Nanobody design against a DUF4926 domain-containing protein

The starting design is a nanobody (VHH) that sits across strands and loops of a DUF4926 domain-containing protein from Verrucomicrobiota. All structures and binding effects here are model predictions, not experimental findings.

Target sequence, possibly one domain of the protein: MIEDLACVRLKRSIAPYPIPVGTTGAVVMVYDADPPGYEVEFFDNEGQTIQDPQTRQFTFTLMEEDLEVIP

Starting design: QVQLQESGGGLVQAGGSLRLSCTASGRTSSILIMGWFRQAPGKDREFVAAILLRSGATDNAGSVKGRFTISRDNAKNTVYLQMNSLKPEDTAVYYCAAFKGPLYDTVEDADYWGQGTQVTVSS

In silico complex, binder last:
Amino acid sequence: MIEDLACVRLKRSIAPYPIPVGTTGAVVMVYDADPPGYEVEFFDNEGQTIQDPQTRQFTFTLMEEDLEVIP
Amino acid sequence: QVQLQESGGGLVQAGGSLRLSCTASGRTSSILIMGWFRQAPGKDREFVAAILLRSGATDNAGSVKGRFTISRDNAKNTVYLQMNSLKPEDTAVYYCAAFKGPLYDTVEDADYWGQGTQVTVSS
Repeated sequence: MIEDLACVRLKRSIAPYPIPVGTTGAVVMVYDADPPGYEVEFFDNEGQTIQDPQTRQFTFTLMEEDLEVIP
Repeated sequence: QVQLQESGGGLVQAGGSLRLSCTASGRTSSILIMGWFRQAPGKDREFVAAILLRSGATDNAGSVKGRFTISRDNAKNTVYLQMNSLKPEDTAVYYCAAFKGPLYDTVEDADYWGQGTQVTVSS
């Protein structure tokens, strides 16, 4: 289980999300589900929030297996 | 449940400014995003602006970009809409909305609504 506010890295490409593998981000919400879901805000190389150009969303719903926790 | 309370609406001349406030109460820990919609007479309710509460990232509808600024004060569970360079076309009831999920730009995305506050811009 990944904690709220954890720093993470995307381990695999998740269509249709426009987030490259290896992009770093932060967990901004943990859903109370089994298994848990996570809302993650990702940052580009300039440190800016990556926004989906199609849906406008700031965050992406991911599972623990999609994420690597960064110490 | 979450309750949203808007304030700050009123009558203002074209070119003027208003600041709307929306305070959330109740079980606010589940709210990811807060935002504003508006509904002019005879029109559908439309997206105006949104803010990701955790980081402060913002988005604005094209029609208000550069004139309206959404901001937050997380200690007060409050978001603000600063409306500058107001035009008669901005006349509408403005509604605060809160979102438990990542989508925020249609009325169907909102989980909670405020009662609305009237903004009237005279020429």

Numbering is sequential along each chain and follows no antibody scheme. In CDR1, binder L32 lies against target M29 and E39. CDR2 stretches from target D4 and V28, past E41, to the loop bearing Q51, R56 and F58. CDR3 meets that same loop, as well as target Y31 and E39. The backbone of binder N60, in the framework, hydrogen-bonds to target R56. Each trial edits the baseline, meaning the best design so far.

Trial 1. The binder edits are R to K at position 54 and L to H at position 103. In CDR2, R54 forms a salt bridge with target D4, touches L5 and V28, and hydrogen-bonds to the V28 backbone. In CDR3, L103 rests on target Q57. The variant is superior by the score and becomes the baseline. K54 keeps those interactions except the one with target L5, and H103 still meets target Q57. The contacts do not explain the gain, and neither edit can be credited alone.

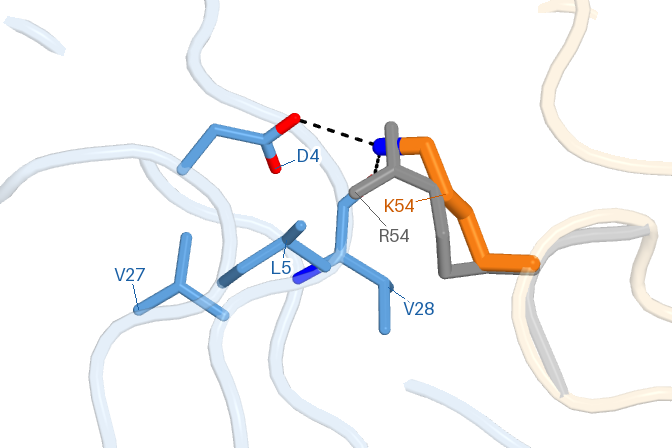
R to K at position 54, with the old side chain gray, the new one orange, and target D4, L5, V27 and V28 blue. Throughout, dashed lines are the polar contacts of just the one model drawn; the text goes by what most predictions agree on, which may be fewer bonds.

Trial 2. L to R at position 52 comes with H to R at position 103. L52, in CDR2, nestles against target E41, F58 and T59, while H103 touches target Q57. By the score, the pair is far inferior. The model cannot place the variant reliably, so its contacts are unknown. A long, charged arginine may fit poorly in the leucine's space, even with an acid nearby.

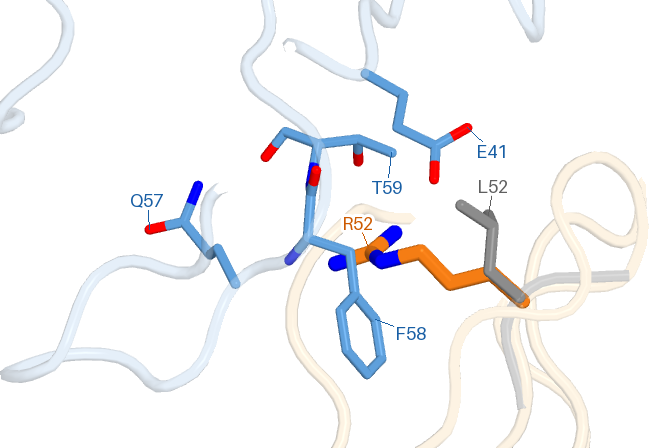
L to R at position 52, overlaid on the earlier pose beside target E41, F58 and T59.

Trial 3. This trial combines L to P at position 32 with D to E at position 105. In the baseline, L32 contacts target V28, M29 and E39, and D105 in CDR3 lies against target R56 in a salt bridge. The result is far inferior by the score, with no dependable binding geometry. Proline could distort CDR1 and reduce its nonpolar contact, or the longer glutamate could misplace the charge.

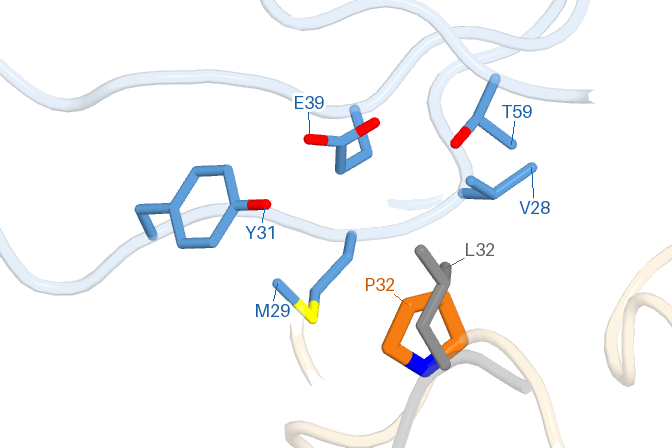
L to P at position 32, near target V28, M29 and E39.

Trial 4. Two aspartates change: D to Y at position 59 and D to W at position 105. Both form salt bridges with target R56, and D59, in CDR2, also hydrogen-bonds to target Q51 and touches F58. The score rates this variant far inferior, and its placement is uncertain. Removing both acids plausibly leaves target R56 without its charge partners, while adding considerable bulk.

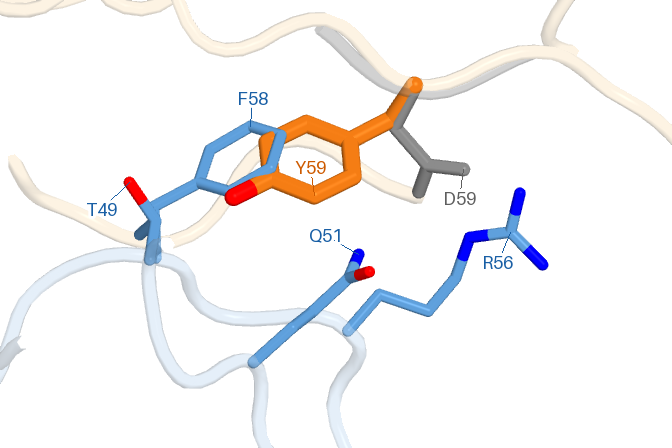
D to Y at position 59, overlaid on the earlier pose with target Q51, R56 and F58.

Trial 5. The edits are K to R at position 54 and D to G at position 109. K54 engages target D4 and V28, whereas D109, in CDR3, has no consistent contact with the target. This design is far inferior by the score and has no trustworthy pose. Arginine was accommodated in the starting design, so glycine loosening CDR3 is a reasonable suspicion, though that edit is not tested alone.

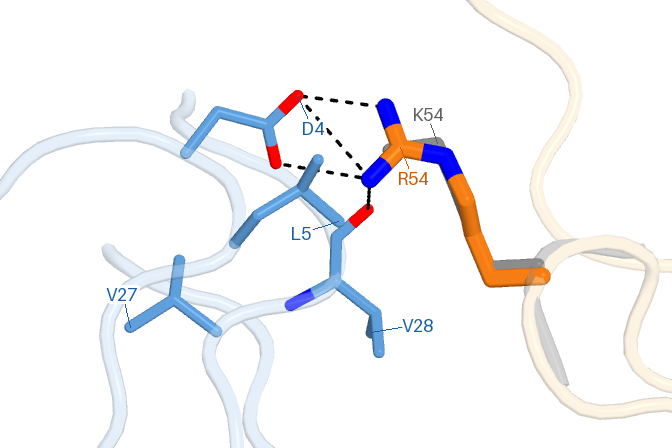
K to R at position 54, beside target D4, L5 and V28.

Trial 6. L to R at position 52 is paired with A to S at position 57, both in CDR2. L52 contacts target E41, F58 and T59, and A57 touches target T49 and F58. The variant proves far inferior by the score, and its contacts cannot be assigned. Arginine at 52 is the edit shared with trial 2, which suggests, without proving, that it disrupts the packing around target F58.

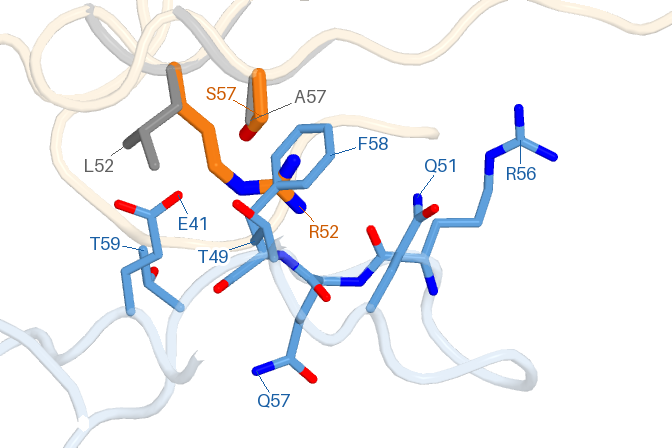
L to R at position 52 and A to S at position 57, superimposed on the earlier pose near target E41, T49 and F58.

Trial 7. The only edit is D to Y at position 59, whose aspartate contacts target Q51, R56 and F58. By the score it is far inferior, and no reliable pose emerges. This edit is therefore damaging even with binder D105 intact. Tyrosine can hydrogen-bond, but it probably cannot stand in for a compact negative charge beside target R56.

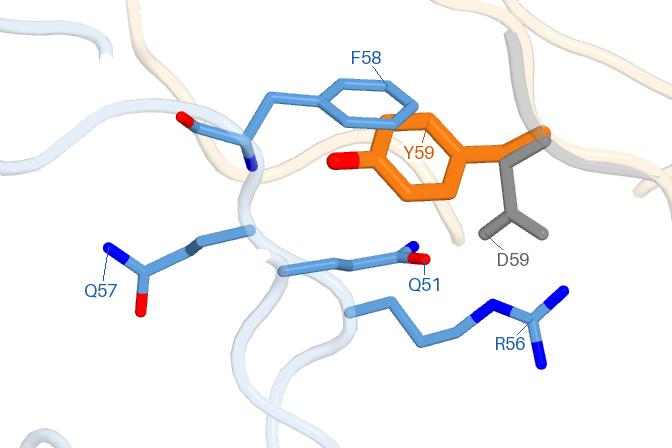
D to Y at position 59, laid over the earlier pose with target Q51, R56, Q57 and F58.

Trial 8. D to Q at position 59 accompanies Y to W at position 104. Like D59, Y104 in CDR3 hydrogen-bonds to target Q51. It also bonds to the backbone of target R56 and lies against R56 and F58, the other partners of binder D59. The combination is far inferior by the score and cannot be confidently positioned. Glutamine lacks the charge and tryptophan the hydroxyl, so either could unsettle this polar network.

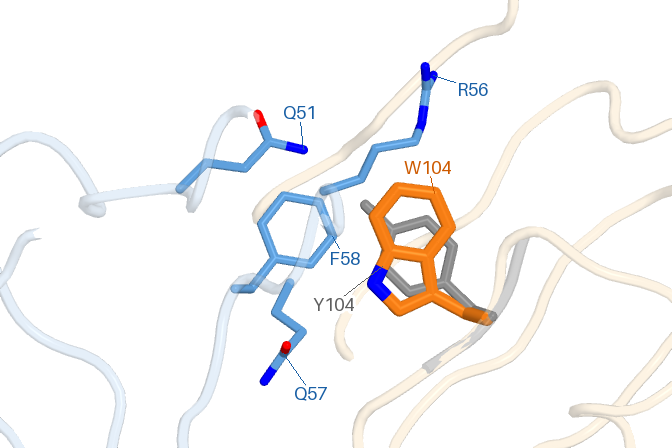
Y to W at position 104, overlaid on the earlier pose beside target Q51, R56 and F58.

Trial 9. The edit is A to P at position 57, where alanine rests against target T49 and F58. Proline is superior by the score and joins the baseline. It keeps both contacts, and binder K54 now also touches target L5. Because its ring restricts the backbone, proline may hold CDR2 in a shape that suits this surface.

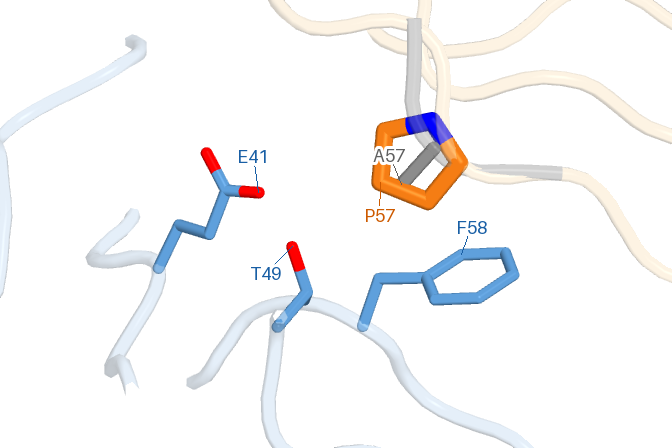
A to P at position 57, with target E41, T49 and F58.

Trial 10. D to I at position 59 replaces the aspartate that meets target Q51, R56 and F58. The variant is far inferior to the new baseline by the score, and its binding geometry is unresolved. Isoleucine offers neither a salt bridge nor a side-chain hydrogen bond, and any nonpolar contact with target F58 seems unable to compensate.

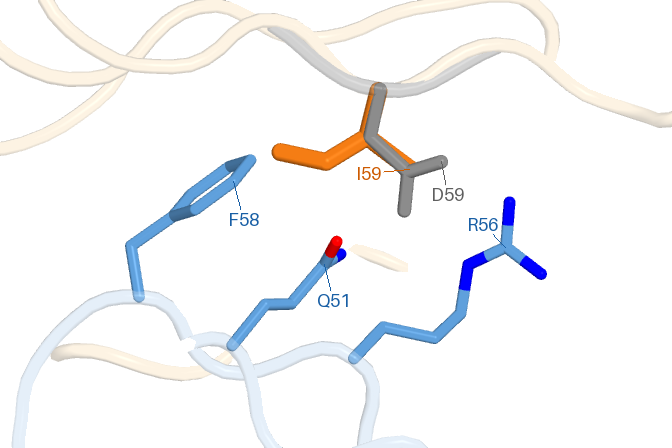
D to I at position 59, superimposed on the earlier pose near target Q51, R56 and F58.

Trial 11. The edits are L to F at position 52 and H to G at position 103. L52 sits against target E41, F58 and T59, and H103 against target Q57. The score marks the pair as far inferior, and the model gives no firm placement. Phenylalanine may be too bulky for the site, while glycine removes a contacting side chain and may make CDR3 more flexible.

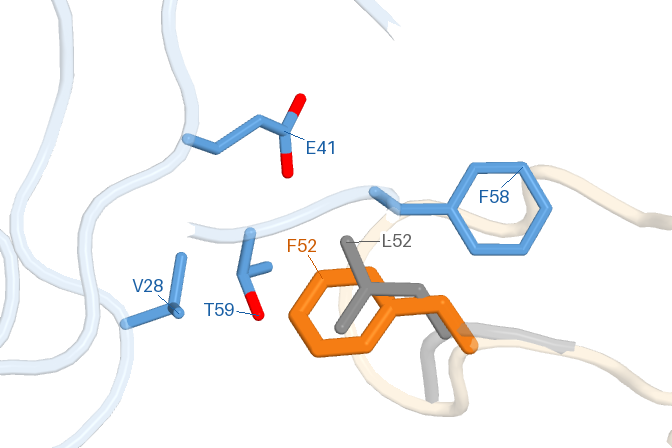
L to F at position 52, among target V28, E41, F58 and T59.

Trial 12. I to V at position 31 is combined with D to F at position 59. I31, in CDR1, only grazes target M29, while D59 engages target Q51, R56 and F58. The outcome is far inferior by the score, with the pose left uncertain. Given trials 7 and 10, losing the aspartate is a likelier cause than trimming a peripheral side chain.

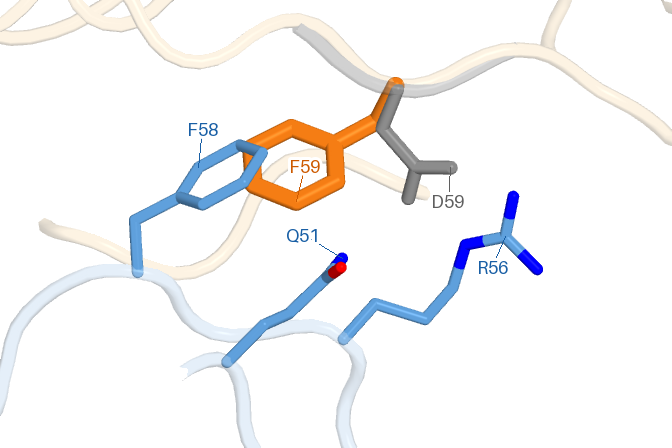
D to F at position 59, laid over the earlier pose beside target Q51, R56 and F58.

Trial 13. The single edit is Y to D at position 104. The tyrosine covers target R56 and F58 and hydrogen-bonds to Q51 and the R56 backbone. Aspartate is far inferior by the score and yields no dependable pose. Another acid near target R56 apparently cannot replace the reach and packing surface of a hydroxyl-bearing ring.

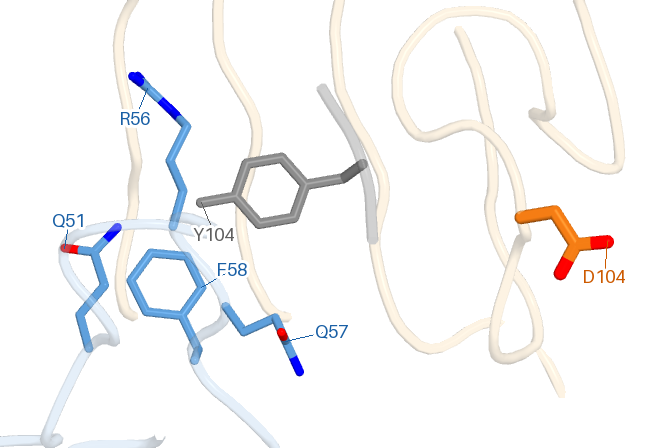
Y to D at position 104, overlaid on the earlier pose with target Q51, R56 and F58.

Trial 14. This trial makes I to L at position 31 and L to Y at position 52. I31 brushes target M29, and L52 contacts target E41, F58 and T59. By the score, the variant is far inferior. L31 remains marginal. Y52 keeps target F58 and T59 and hydrogen-bonds to the F58 backbone, but loses E41. Binder K54 loses its packing with target L5, as does binder D59 with target F58, and binder H103 trades packing for a hydrogen bond to target Q57. The larger ring may push neighboring contacts out of place.

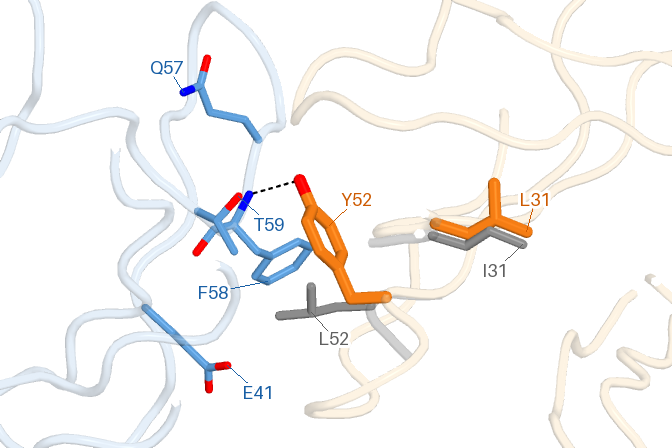
L to Y at position 52 and I to L at position 31, with target E41, F58 and T59.

Trial 15. The edit is S to R at position 55, in CDR2, where serine hydrogen-bonds to target E41. The variant is inferior by the score. R55 forms a salt bridge with target E41 and lies against V28, E41 and F43, while binder H103 loses its packing with target Q57. Confining a long, charged side chain may cost more than the added contacts return.

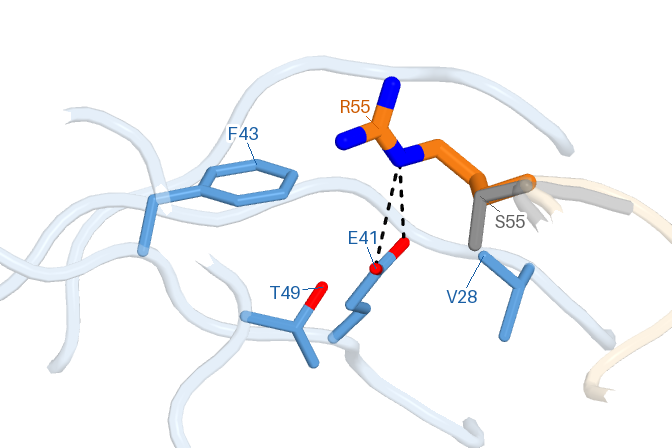
S to R at position 55, near target V28, E41 and F43.

Trial 16. L to I at position 52 comes with Y to L at position 104. L52 touches target E41, F58 and T59, and Y104 engages target Q51, R56 and F58. The pair is far inferior by the score. I52 loses target E41, and L104 retains only target F58. Binder L32, I33 and F47 gain contacts with target T59, F58 and R56, respectively, while binder H103 and D105 lose packing. The missing tyrosine hydrogen bonds are a plausible cause, though isoleucine's different branching may contribute.

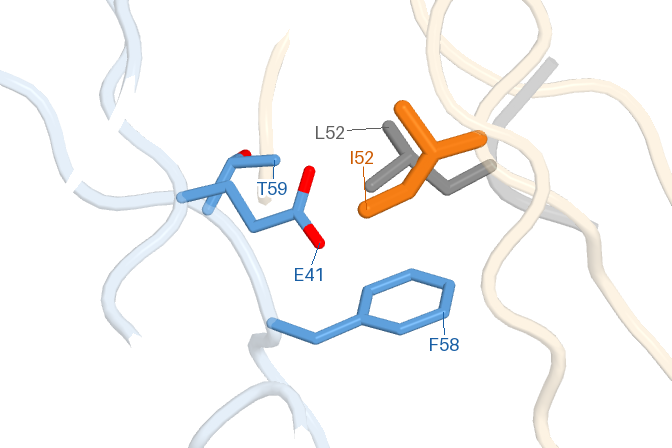
L to I at position 52, beside target E41, F58 and T59.

Trial 17. The edits are I to Q at position 33 and H to L at position 103. I33, in CDR1, makes no persistent target contact, and H103 leans on target Q57. This design is superior by the score, and both edits are kept. Q33 just reaches target F58, while L103 contacts target T55 as well as Q57. Broader leucine packing or a more polar residue at 33 could help, but the trial does not separate them.

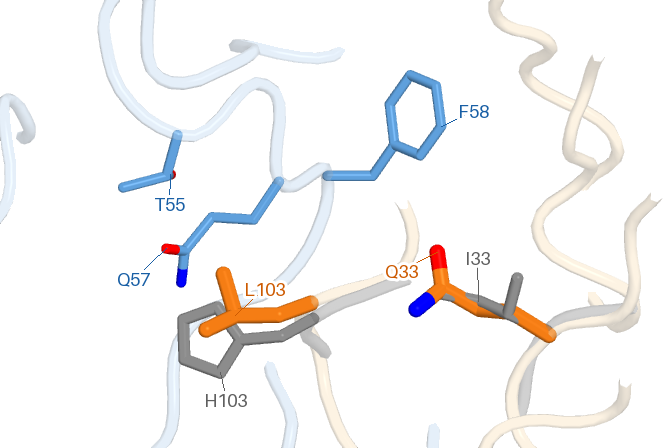
H to L at position 103 and I to Q at position 33, with target T55, Q57 and F58.

The best design overall is the one from trial 17: QVQLQESGGGLVQAGGSLRLSCTASGRTSSILQMGWFRQAPGKDREFVAAILLKSGPTDNAGSVKGRFTISRDNAKNTVYLQMNSLKPEDTAVYYCAAFKGPLYDTVEDADYWGQGTQVTVSS

It is far superior to the start by the score, and its interface is predicted with confidence. It carries I to Q at position 33, R to K at position 54 and A to P at position 57. Position 103 is back to its original leucine.

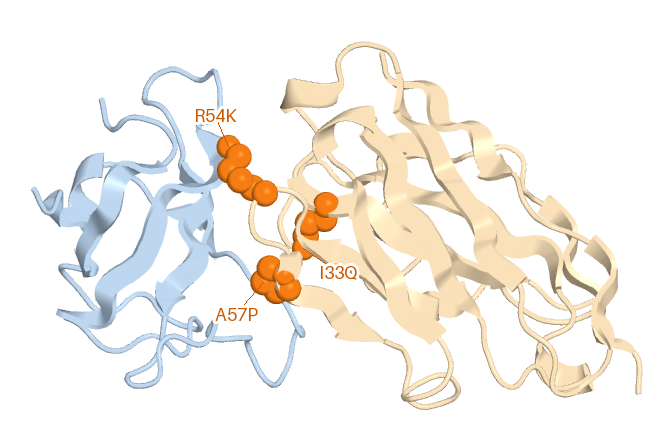
The final complex, with the target pale blue, the binder pale orange and side chains that differ from the start as orange spheres.

The predictions favor a binder that meets the target's Q51, R56 and F58 with short acids and a tyrosine. Binder D59 and Y104 have the clearest support, since replacing either alone sharply weakens predicted binding. Binder D105 adds another charge partner for target R56, and leucines at 32 and 52 supply packing, although these positions were only changed alongside others.

Around this core, the favored binder has a small hydrogen-bonding serine at 55 facing target E41, proline at 57 against target T49 and F58, lysine at 54 beside target D4, and leucine at 103 together with glutamine at 33. The predictions argue against uncharged replacements at 59, loss of the tyrosine at 104, arginine at 55 and, less certainly, larger or differently branched residues at 52. A new hydrogen bond or salt bridge is not enough to improve modelled binding here, and the existing fit appears to matter more.